The target was the H-protein of the glycine cleavage system from Lactobacillaceae, a small lipoyl carrier protein. The site addressed by the binder, an antibody Fv, combined a largely nonpolar loop with neighbouring strands and an acidic helix. Every structure and binding outcome described here was computed, and none was measured experimentally.

Target sequence: MATKNTYFWTKQQADGTIRVGLNDQGRDDLGQVSFIDLPAVGTELTVGGKFISLEAEKAVTDLESPVAGTIVAVNEQLADQPEALSSSDDQQNWIVAVK

Starting Fv: VH: EVQLQESGPSLVKPSQTLSLTCSVTGDSITSDFWSWIRKFPGNKLEYMGYIVDPEYLHYHPSLKSRISITRDTSKNQHYLQLSSVTTEDTATYYCANGILEYWGEGTLVTVSA VL: DIVLTQSPATLSVTPGDSVSLSCRASQSVSSYLHWYQQKSHESPRLLIKYATELESGIPSRFSGSGSGTDFTLSINSVETEDFGMYFCQQNRRTPWTFGGGTKLEIK

Computed backbone of the complex, before any changes:
């Protein structure tokens, strides 16, 4: 609960979708991520509802969604290379796009 | 109730471009994302790709060099183009909503000289 | 690519029998596994979404179970309208893939 919207950046795109990724606070608090249970395209998210589960250096945790809507894209690289979440580059640390 | 209907030619010659239209009624195409699927002889289904809008689309990697999925929101239609077809592209083609809840009736396309 | 292997390829039964159809994934799809029915000359029909959720309008004799790599579609007391092809489909990871199908036919 205290981590709602604390760990994620969100960016509204010109097409009306919202991208969601891991922010600097998330990287600092969690450390390097070794596993992420990604949601699939088509999943409905609600604010405060279940979003992702991850295993990281400093925590194993379930994180809640900062946004509502249907997932229309997933950064599938993260399933095989979750360490990309440790990058400060949004092209690497994004997780989903939501519409 | 959402309804989908495929239309286009039933016979296409090798090396030509297959072009199909999906007409959607009962909802706006901007309220969902939209998929193309094909069924080969022998009951093998292949997911070809989806479109949300021109900036968010996905194609099956084996088709990436030949496939184009587009939409026209004013006509409430989605389109499939598959270039350089061979007899191996003979299949029944379906359009569906993005989570494959609603399917069109399907249209058989035969690729033959 | 995630390969979905369905077994058996063909299942011959008498109306009233209860049956189970298997779908096994080559790697975990979590619960992102869906079941479709396709009868001759018809489009596929969604039966079960997210492994266990019965789609609206589908008879309650259909049910789904499983998670990860091992999934089952069950039909309690098969009716004559149930004969046809059954496919599983995963949308956990692109490319989205279908199983090879199980044909349910009258004995």
């Amino acid at each position: 609960m205290a981590t709602k919207n604390t760990y994620f950046w969100t960016k509204q795109q010109a097409d009306g979708t919202i991208r969601v990724g891991l922010n600097d606070q998330g990287r600092d608090d969690l450390g390097q991520v070794s596993f992420i249970d990604l949601p699939a395209v088509g999943t409905e998210l609600t604010v405060g509802g279940k979003f992702i589960s991850l295993e990281a250096e400093k925590a194993v945790t379930d994180l809640e969604s900062p946004v509502a809507g249907t997932i229309v894209a997933v950064n599938e690289q993260l399933a095989d290379q979750p360490e990309a979440l440790s990058s400060s580059d949004d092209q690497q640390n994004w997780i989903v796009a939501v519409k | 109730e959402v309804q989908l209907q495929e239309s286009g030619p039933s016979l296409v010659k090798p090396s030509q471009t297959l072009s199909l239209t999906c007409s959607v009624t009962g909802d706006s195409i901007t309220s969902d994302f939209w998929s193309w699927i094909r069924k080969f002889p022998g009951n093998k289904l292949e997911y070809m790709g989806y479109i949300v809008d021109p900036e968010y689309l996905h194609y099956h990697p084996s088709l990436k060099s030949r496939i184009s999925i587009t939409r026209d929101t004013s006509k409430n239609q989605h389109y499939l183009q598959l270039s350089s077809v061979t007899t191996e592209d003979t299949a029944t083609y379906y359009c569906a909503n993005g989570i494959l809840e609603y399917w069109g009736e399907g249209t058989l396309v035969t690729v033959s000289a | 690519d995630i390969v979905l292997t369905q077994s058996p390829a063909t299942l011959s039964v008498t109306p009233g029998d209860s049956v189970s159809l298997s779908c096994r994934a080559s790697q975990s799809v979590s619960s992102y596994l869906h079941w479709y029915q396709q009868k001759s000359h018809e489009s596929p029909r969604l039966l079960i979404k997210y492994a266990t959720e019965l789609e609206s309008g589908i008879p309650s004799r259909f049910s789904g179970s499983g998670s990860g790599t091992d999934f089952t579609l069950s039909i309690n007391s098969v009716e004559t309208e149930d004969f046809g092809m059954y496919f599983c489909q995963q949308n956990r990871r692109t490319p989205w893939t279908f199983g090879g199908g199980t044909k349910l036919e009258i004995k």

Numbering is sequential along each chain. Binder residues are marked VH or VL, and unmarked residues belong to the target. In the starting model, VH Phe33, VH Tyr50 and VL Trp96 surrounded Val41, VL Asn91 hydrogen-bonded to its backbone, and VL Tyr32 covered Pro39 and Ala40. Around this centre, CDR-L3 engaged Asp37, Glu76 and Asp80, while CDR-H2 faced Asp15, Thr17 and Val72.

Trial 1 combined VH Phe33Ser with VL Thr94Ile. All told, the variant was predicted to bind the target far more weakly. The CDR-H1 phenylalanine had rested on Val41 and Gly42, and the CDR-L3 threonine had hydrogen-bonded to Glu76 through both backbone and side chain. The variant could not be placed reliably, but serine offers little nonpolar surface and isoleucine has no hydroxyl, so either substitution could have been costly.

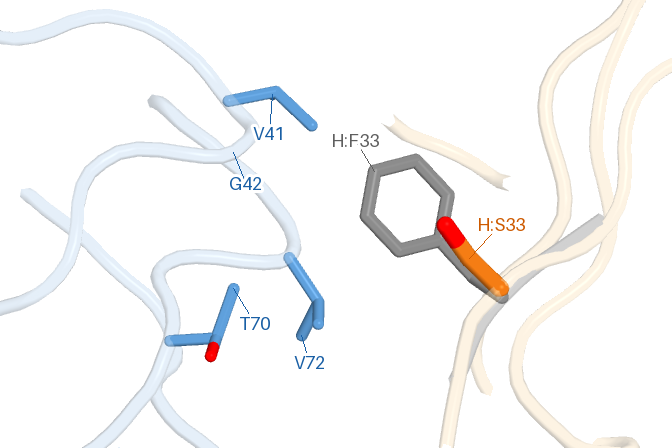
VH Phe33Ser is overlaid on the earlier pose near Val41, Gly42, Thr70 and Val72, with the old side chain gray, the new one orange and target residues blue. Each close-up shows one of several predicted models, with close polar atoms joined by dashes; the text goes by what most predictions agree on, which may be fewer bonds.

Trial 2 introduced VH Tyr50Glu/Asp53Phe and VL Trp96Leu. For this variant, the computed strength of binding shrank greatly. No dependable pose emerged. Removing VH Asp53 might have eased repulsion from Asp15, but any benefit was probably outweighed by replacing two aromatic rings around Val41 with a carboxylate and a smaller aliphatic group.

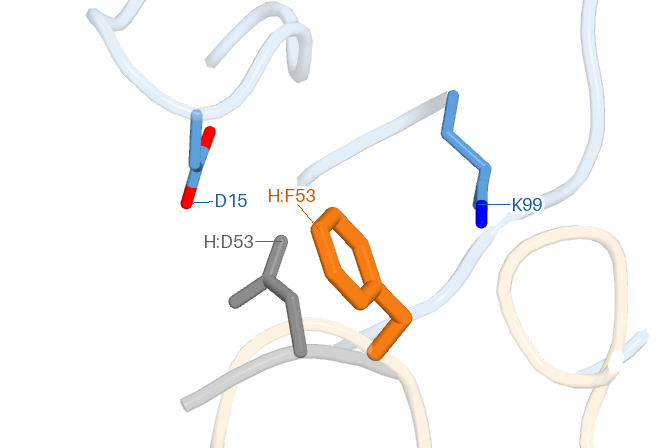
VH Asp53Phe is shown with Asp15 and Lys99.

Trial 3 paired VH Tyr56His with VL Ser31Glu. Under these substitutions, the modelled interface became weaker. The CDR-H2 tyrosine had lain against Asp15 and Thr17, hydrogen-bonding to the latter, whereas the CDR-L1 serine had no stable contact. The variant's binding geometry was uncertain, so the contacts did not establish a cause.

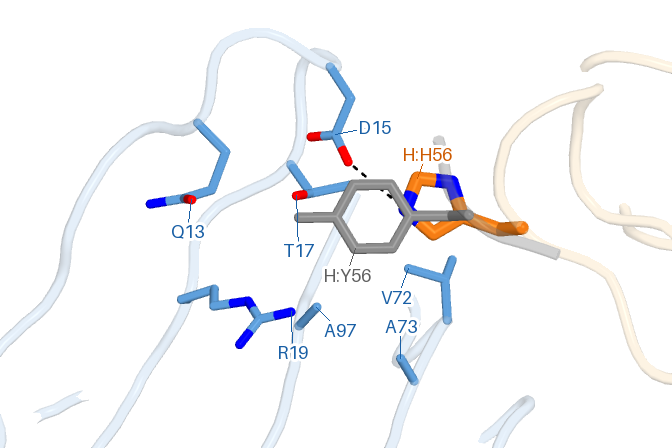
VH Tyr56His is shown with nearby target residues, including Asp15, Thr17 and Val72.

Trial 4 tested VH Tyr56Asn with VL Trp96Tyr. Predicted affinity fell steeply relative to the best design so far, still the starting Fv. Both side chains became smaller, which may have shortened the reach to Asp15 and Thr17 and left Val41 less covered. There was no trustworthy pose against which to check this.

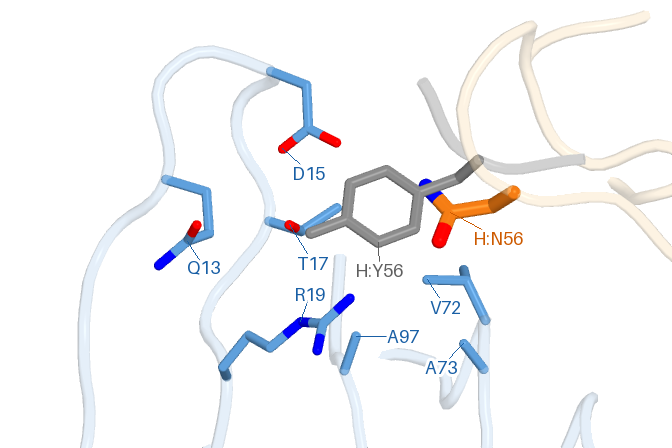
VH Tyr56Asn is shown with surroundings that include Asp15, Thr17 and Val72.

Trial 5 made VH Tyr56His/Ile99Val and VL Arg92Lys. In their presence, predicted binding appeared enhanced. VH His56 gave up the contacts with Thr17 but stayed against Asp15 and formed a hydrogen bond to it. VH Val99, in CDR-H3, preserved the packing on Gly42. VL Lys92 kept the salt bridge to Asp37 and added a hydrogen bond to the Leu38 backbone, a role suited to its ammonium group. The new polar contacts plausibly helped, although no substitution was isolated. All three were carried forward.

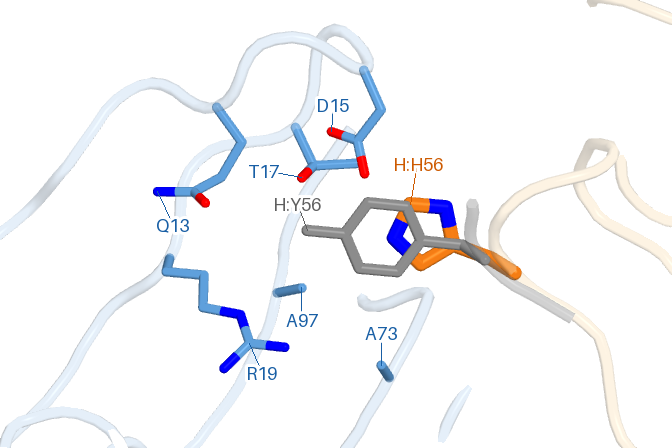
VH Tyr56His is shown among target residues including Gln13, Asp15 and Thr17.

Trial 6 examined VH Ile29Gly/Glu101Gly, and the prediction was enhanced binding. Neither position, in CDR-H1 and CDR-H3 respectively, made a lasting target contact before or after, but VH Phe33 gained packing against Val72. The effect was presumably indirect: glycine may have let the loops settle differently, and losing a negative charge may have suited the acidic site. Both substitutions were retained.

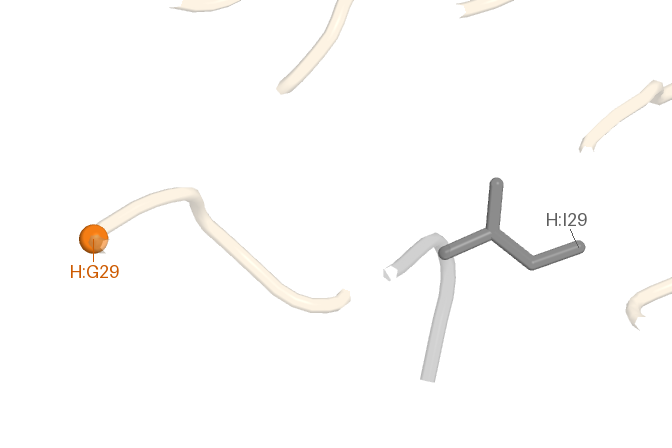
VH Ile29Gly is shown with the old binder overlaid on the new pose and no target residue close enough to draw.

Trial 7 combined VH Asp32Ser with VL Tyr32Lys. Overall, the variant was expected to bind much more weakly. The aspartate had only grazed Lys99, whereas the tyrosine had covered Pro39 and Ala40. The complex could not be modelled with confidence, but a flexible, charged lysine seemed a poor replacement for an aromatic face lying on proline.

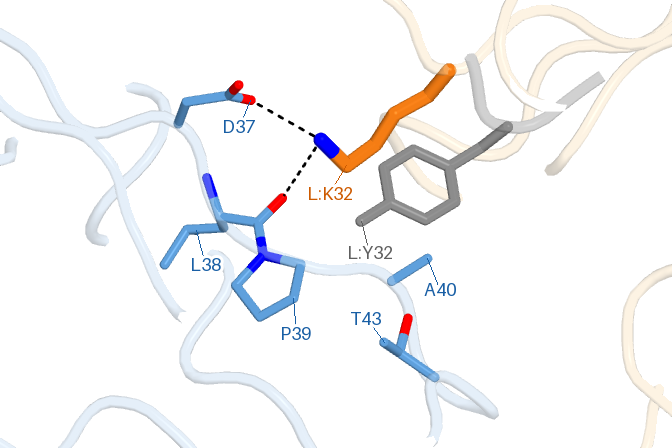
VL Tyr32Lys is shown with Asp37, Leu38, Pro39, Ala40 and Thr43.

Trial 8 introduced VH Phe33Tyr and VL Tyr50Phe. The computed strength of binding shrank sharply. VH Tyr33 remained on Val41 and Gly42 and hydrogen-bonded to the backbones of Gly42 and Ile71, but lost the packing on Val72. In CDR-L2, the faint contacts of VL Tyr50 with Gly42 and Thr43 disappeared. The new hydrogen bonds may not have repaid the cost of burying a hydroxyl and leaving Val72, although the VL substitution could also have contributed.

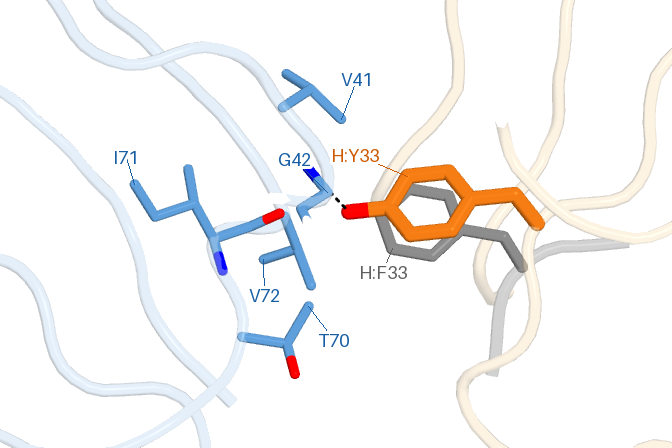
VH Phe33Tyr is shown with Val41, Gly42, Thr70, Ile71 and Val72.

Trial 9 tested VH Phe33Tyr/Tyr50His/Val52Asn. Under these substitutions, the predicted interface became far weaker. The original side chains had formed a nonpolar cover over Val41, Gly42 and Val72, and each replacement was more polar. A poorer match to the two target valines was a reasonable inference, though the new contacts could not be determined.

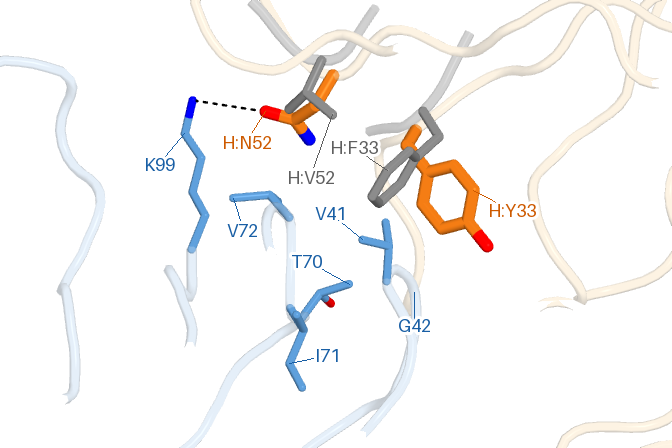
VH Phe33Tyr/Val52Asn is shown with target residues including Val41, Gly42, Val72 and Lys99.

Trial 10 exchanged two basic CDR-L3 residues through VL Lys92Arg/Arg93Lys. Predicted affinity fell relative to the best design so far. VL Arg92 rested on Leu38 without the lysine's salt bridge to Asp37 or its backbone hydrogen bond. VL Lys93 merely brushed Glu76, where arginine had formed salt bridges with both Glu76 and Asp80. Net charge was unchanged, suggesting that geometry mattered, with the broad guanidinium group better able to span the two helix carboxylates.

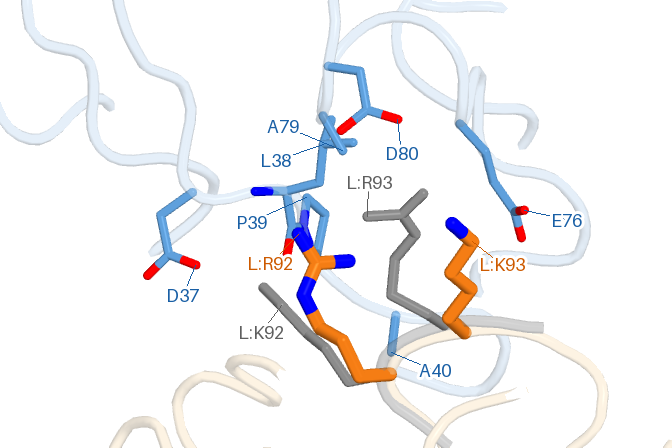
VL Lys92Arg/Arg93Lys is shown with target residues including Asp37, Leu38, Glu76 and Asp80.

Trial 11 made VL Tyr32Leu/Asn91Asp. With this pair present, modelled binding appeared greatly diminished. Leucine reached Ala40 but no longer Pro39. Aspartate lost the hydrogen bond to the Val41 backbone and made only marginal contact with Ala40. Although similar in shape to asparagine, it lacks the amide donor, and its charge was probably unwelcome beside this nonpolar loop.

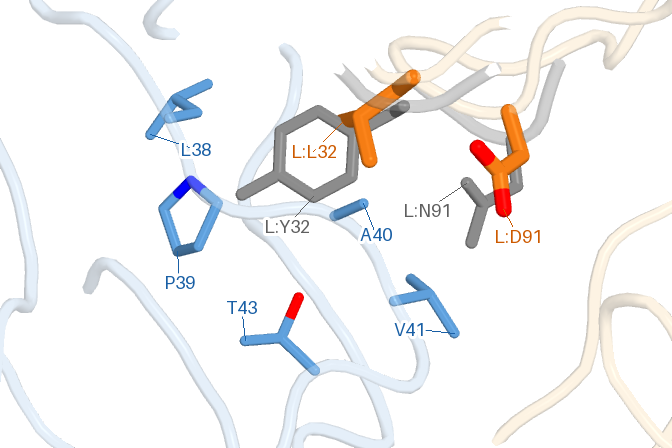
VL Tyr32Leu/Asn91Asp is shown with Leu38, Pro39, Ala40, Val41 and Thr43.

Trial 12 examined VH Asp32Gln/Tyr50His, and the prediction was much reduced binding. No reliable arrangement of the complex was found. Because VH Asp32 had scarcely reached Lys99, the likelier cause was placing a smaller, more polar ring where VH Tyr50 had met Val41, but the two effects were not separated.

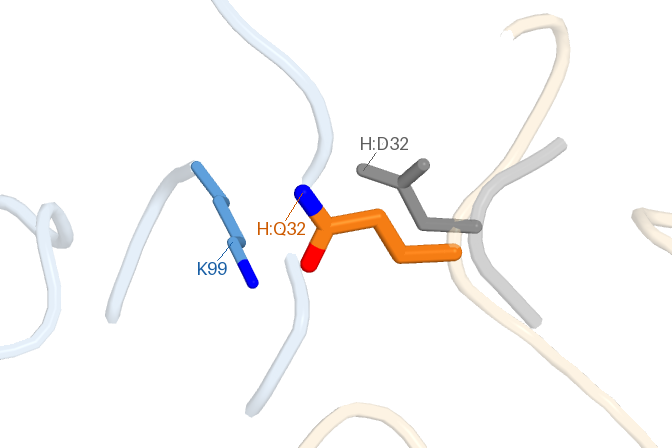
VH Asp32Gln is overlaid on the earlier design's pose beside Lys99.

Trial 13 paired VH Tyr50Trp with VL Arg93His. All told, the variant was predicted to bind more weakly. Tryptophan maintained the packing on Val41. Histidine, shorter than arginine and mostly uncharged, lost the salt bridges to Glu76 and Asp80, and the adjacent VL Thr94 lost both hydrogen bonds to Glu76. This suggested that the arginine also helped hold its neighbour against the helix.

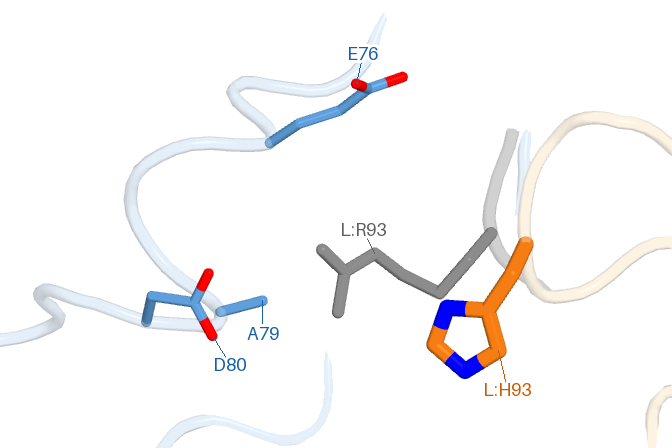
VL Arg93His is shown with Glu76, Ala79 and Asp80.

Trial 14 introduced VL Asn91Asp/Arg93His. The expected strength of binding shrank severely. The same salt bridges and VL Thr94 hydrogen bonds disappeared, and VL Asp91 only skimmed Ala40 and Val41, without the backbone hydrogen bond. CDR-L3 had thus loosened at both the helix and the central loop, which may explain why the loss exceeded that in trial 13.

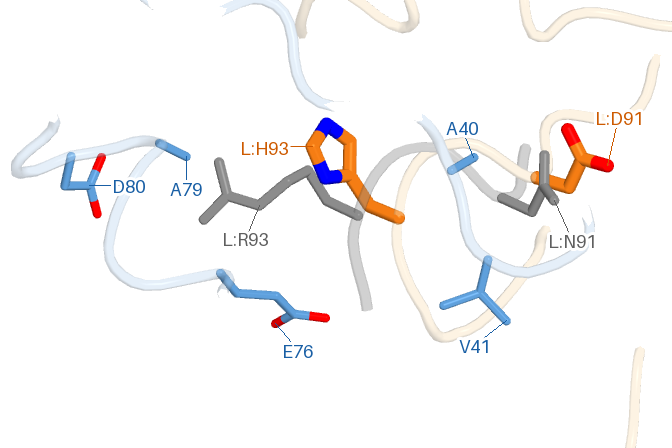
VL Asn91Asp/Arg93His is shown with Ala40, Val41, Glu76, Ala79 and Asp80.

Trial 15 combined VH Val52Tyr with VL Ser31Glu. Under these substitutions, the modelled interface became stronger. The larger VH Tyr52 kept the contact with Val72 and extended to Lys99, whose long aliphatic stem can lie against a ring. VL Glu31 formed a salt bridge with Lys50 where serine had no steady partner, although it also came near the like charge of Asp37. Either new contact could have driven the gain, and both substitutions were kept. The two substitutions of trial 3 now both belonged to the best design so far, suggesting that their effects depended on the surrounding sequence.

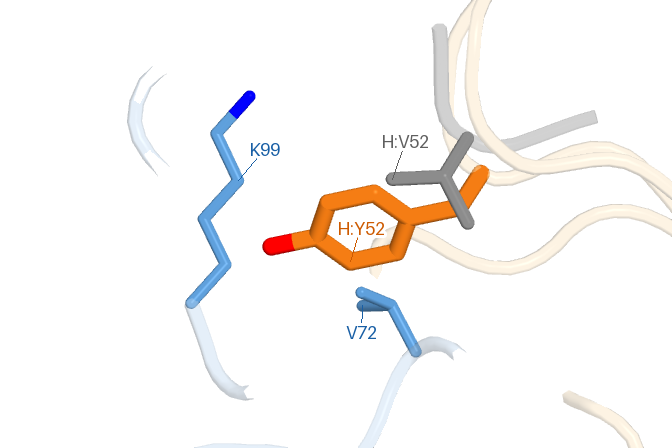
VH Val52Tyr is shown with Val72 and Lys99.

Trial 16 tested VH Phe33Tyr with VL Arg93His. Predicted affinity fell far below that of the best design so far. By then VH Phe33 contacted Val41, Gly42, Thr70 and Val72, while VL Arg93 bridged Glu76 and Asp80 and leaned on Ala79. The variant's pose was unresolved, but disruption of both anchors would fit the earlier trials containing these substitutions.

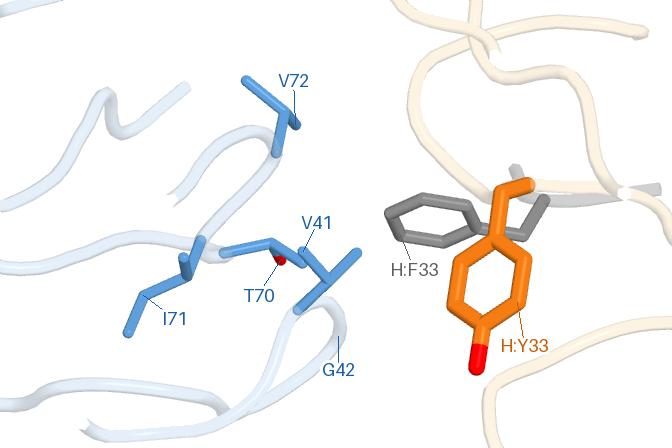
VH Phe33Tyr is shown beside Val41, Gly42, Thr70, Ile71 and Val72.

Trial 17 made VH Asp53Leu and VL Tyr32Asp. In their presence, computed binding appeared strongly diminished. VH Asp53, initially close to Asp15, had by this stage formed a salt bridge with Lys99, and leucine hardly reached either residue. VL Asp32 retained Ala40 but lost Pro39. In addition, VH Phe33 lost Gly42 and Thr70, and VH Tyr50 lost Val41, suggesting that the disturbance had spread to the centre of the interface.

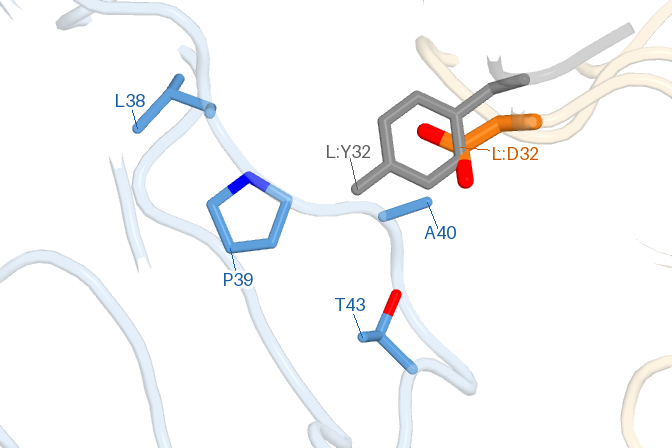
VL Tyr32Asp is shown with Leu38, Pro39, Ala40 and Thr43.

The best design overall came from trial 15 and carried VH Ile29Gly/Val52Tyr/Tyr56His/Ile99Val/Glu101Gly and VL Ser31Glu/Arg92Lys. Its interface was modelled with confidence, and it was predicted to bind far more strongly than the starting Fv.

Final Fv: VH: EVQLQESGPSLVKPSQTLSLTCSVTGDSGTSDFWSWIRKFPGNKLEYMGYIYDPEHLHYHPSLKSRISITRDTSKNQHYLQLSSVTTEDTATYYCANGVLGYWGEGTLVTVSA VL: DIVLTQSPATLSVTPGDSVSLSCRASQSVSEYLHWYQQKSHESPRLLIKYATELESGIPSRFSGSGSGTDFTLSINSVETEDFGMYFCQQNKRTPWTFGGGTKLEIK

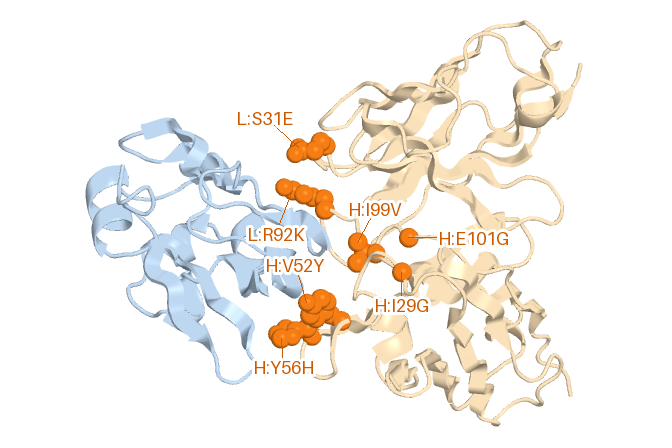
The whole final complex is shown with the target pale blue, the binder pale orange and the side chains that differ from the start as orange spheres.

Taken together, the predictions favored an aromatic centre with well-placed polar contacts around it, although substitutions always came in groups and individual preferences remained inferences. The centre comprised VH Phe33, VH Tyr50 and VL Trp96 around Val41, VL Tyr32 over Pro39 and Ala40, and the neutral amide of VL Asn91 at the Val41 backbone. Along the acidic edge, the favored residues were VL Lys92 for Asp37, VL Arg93 for Glu76 and Asp80, and the hydrogen-bonding VL Thr94 for Glu76. Predicted gains also accompanied a larger ring at VH 52, a histidine at VH 56 facing Asp15, a carboxylate at VL 31 facing Lys50, and glycines at VH 29 and VH 101. The predictions disfavored making the central aromatics smaller or more polar, even by a hydroxyl on VH Phe33, as well as placing a negative charge at VL 91 or treating lysine and histidine as equivalents of VL Arg93.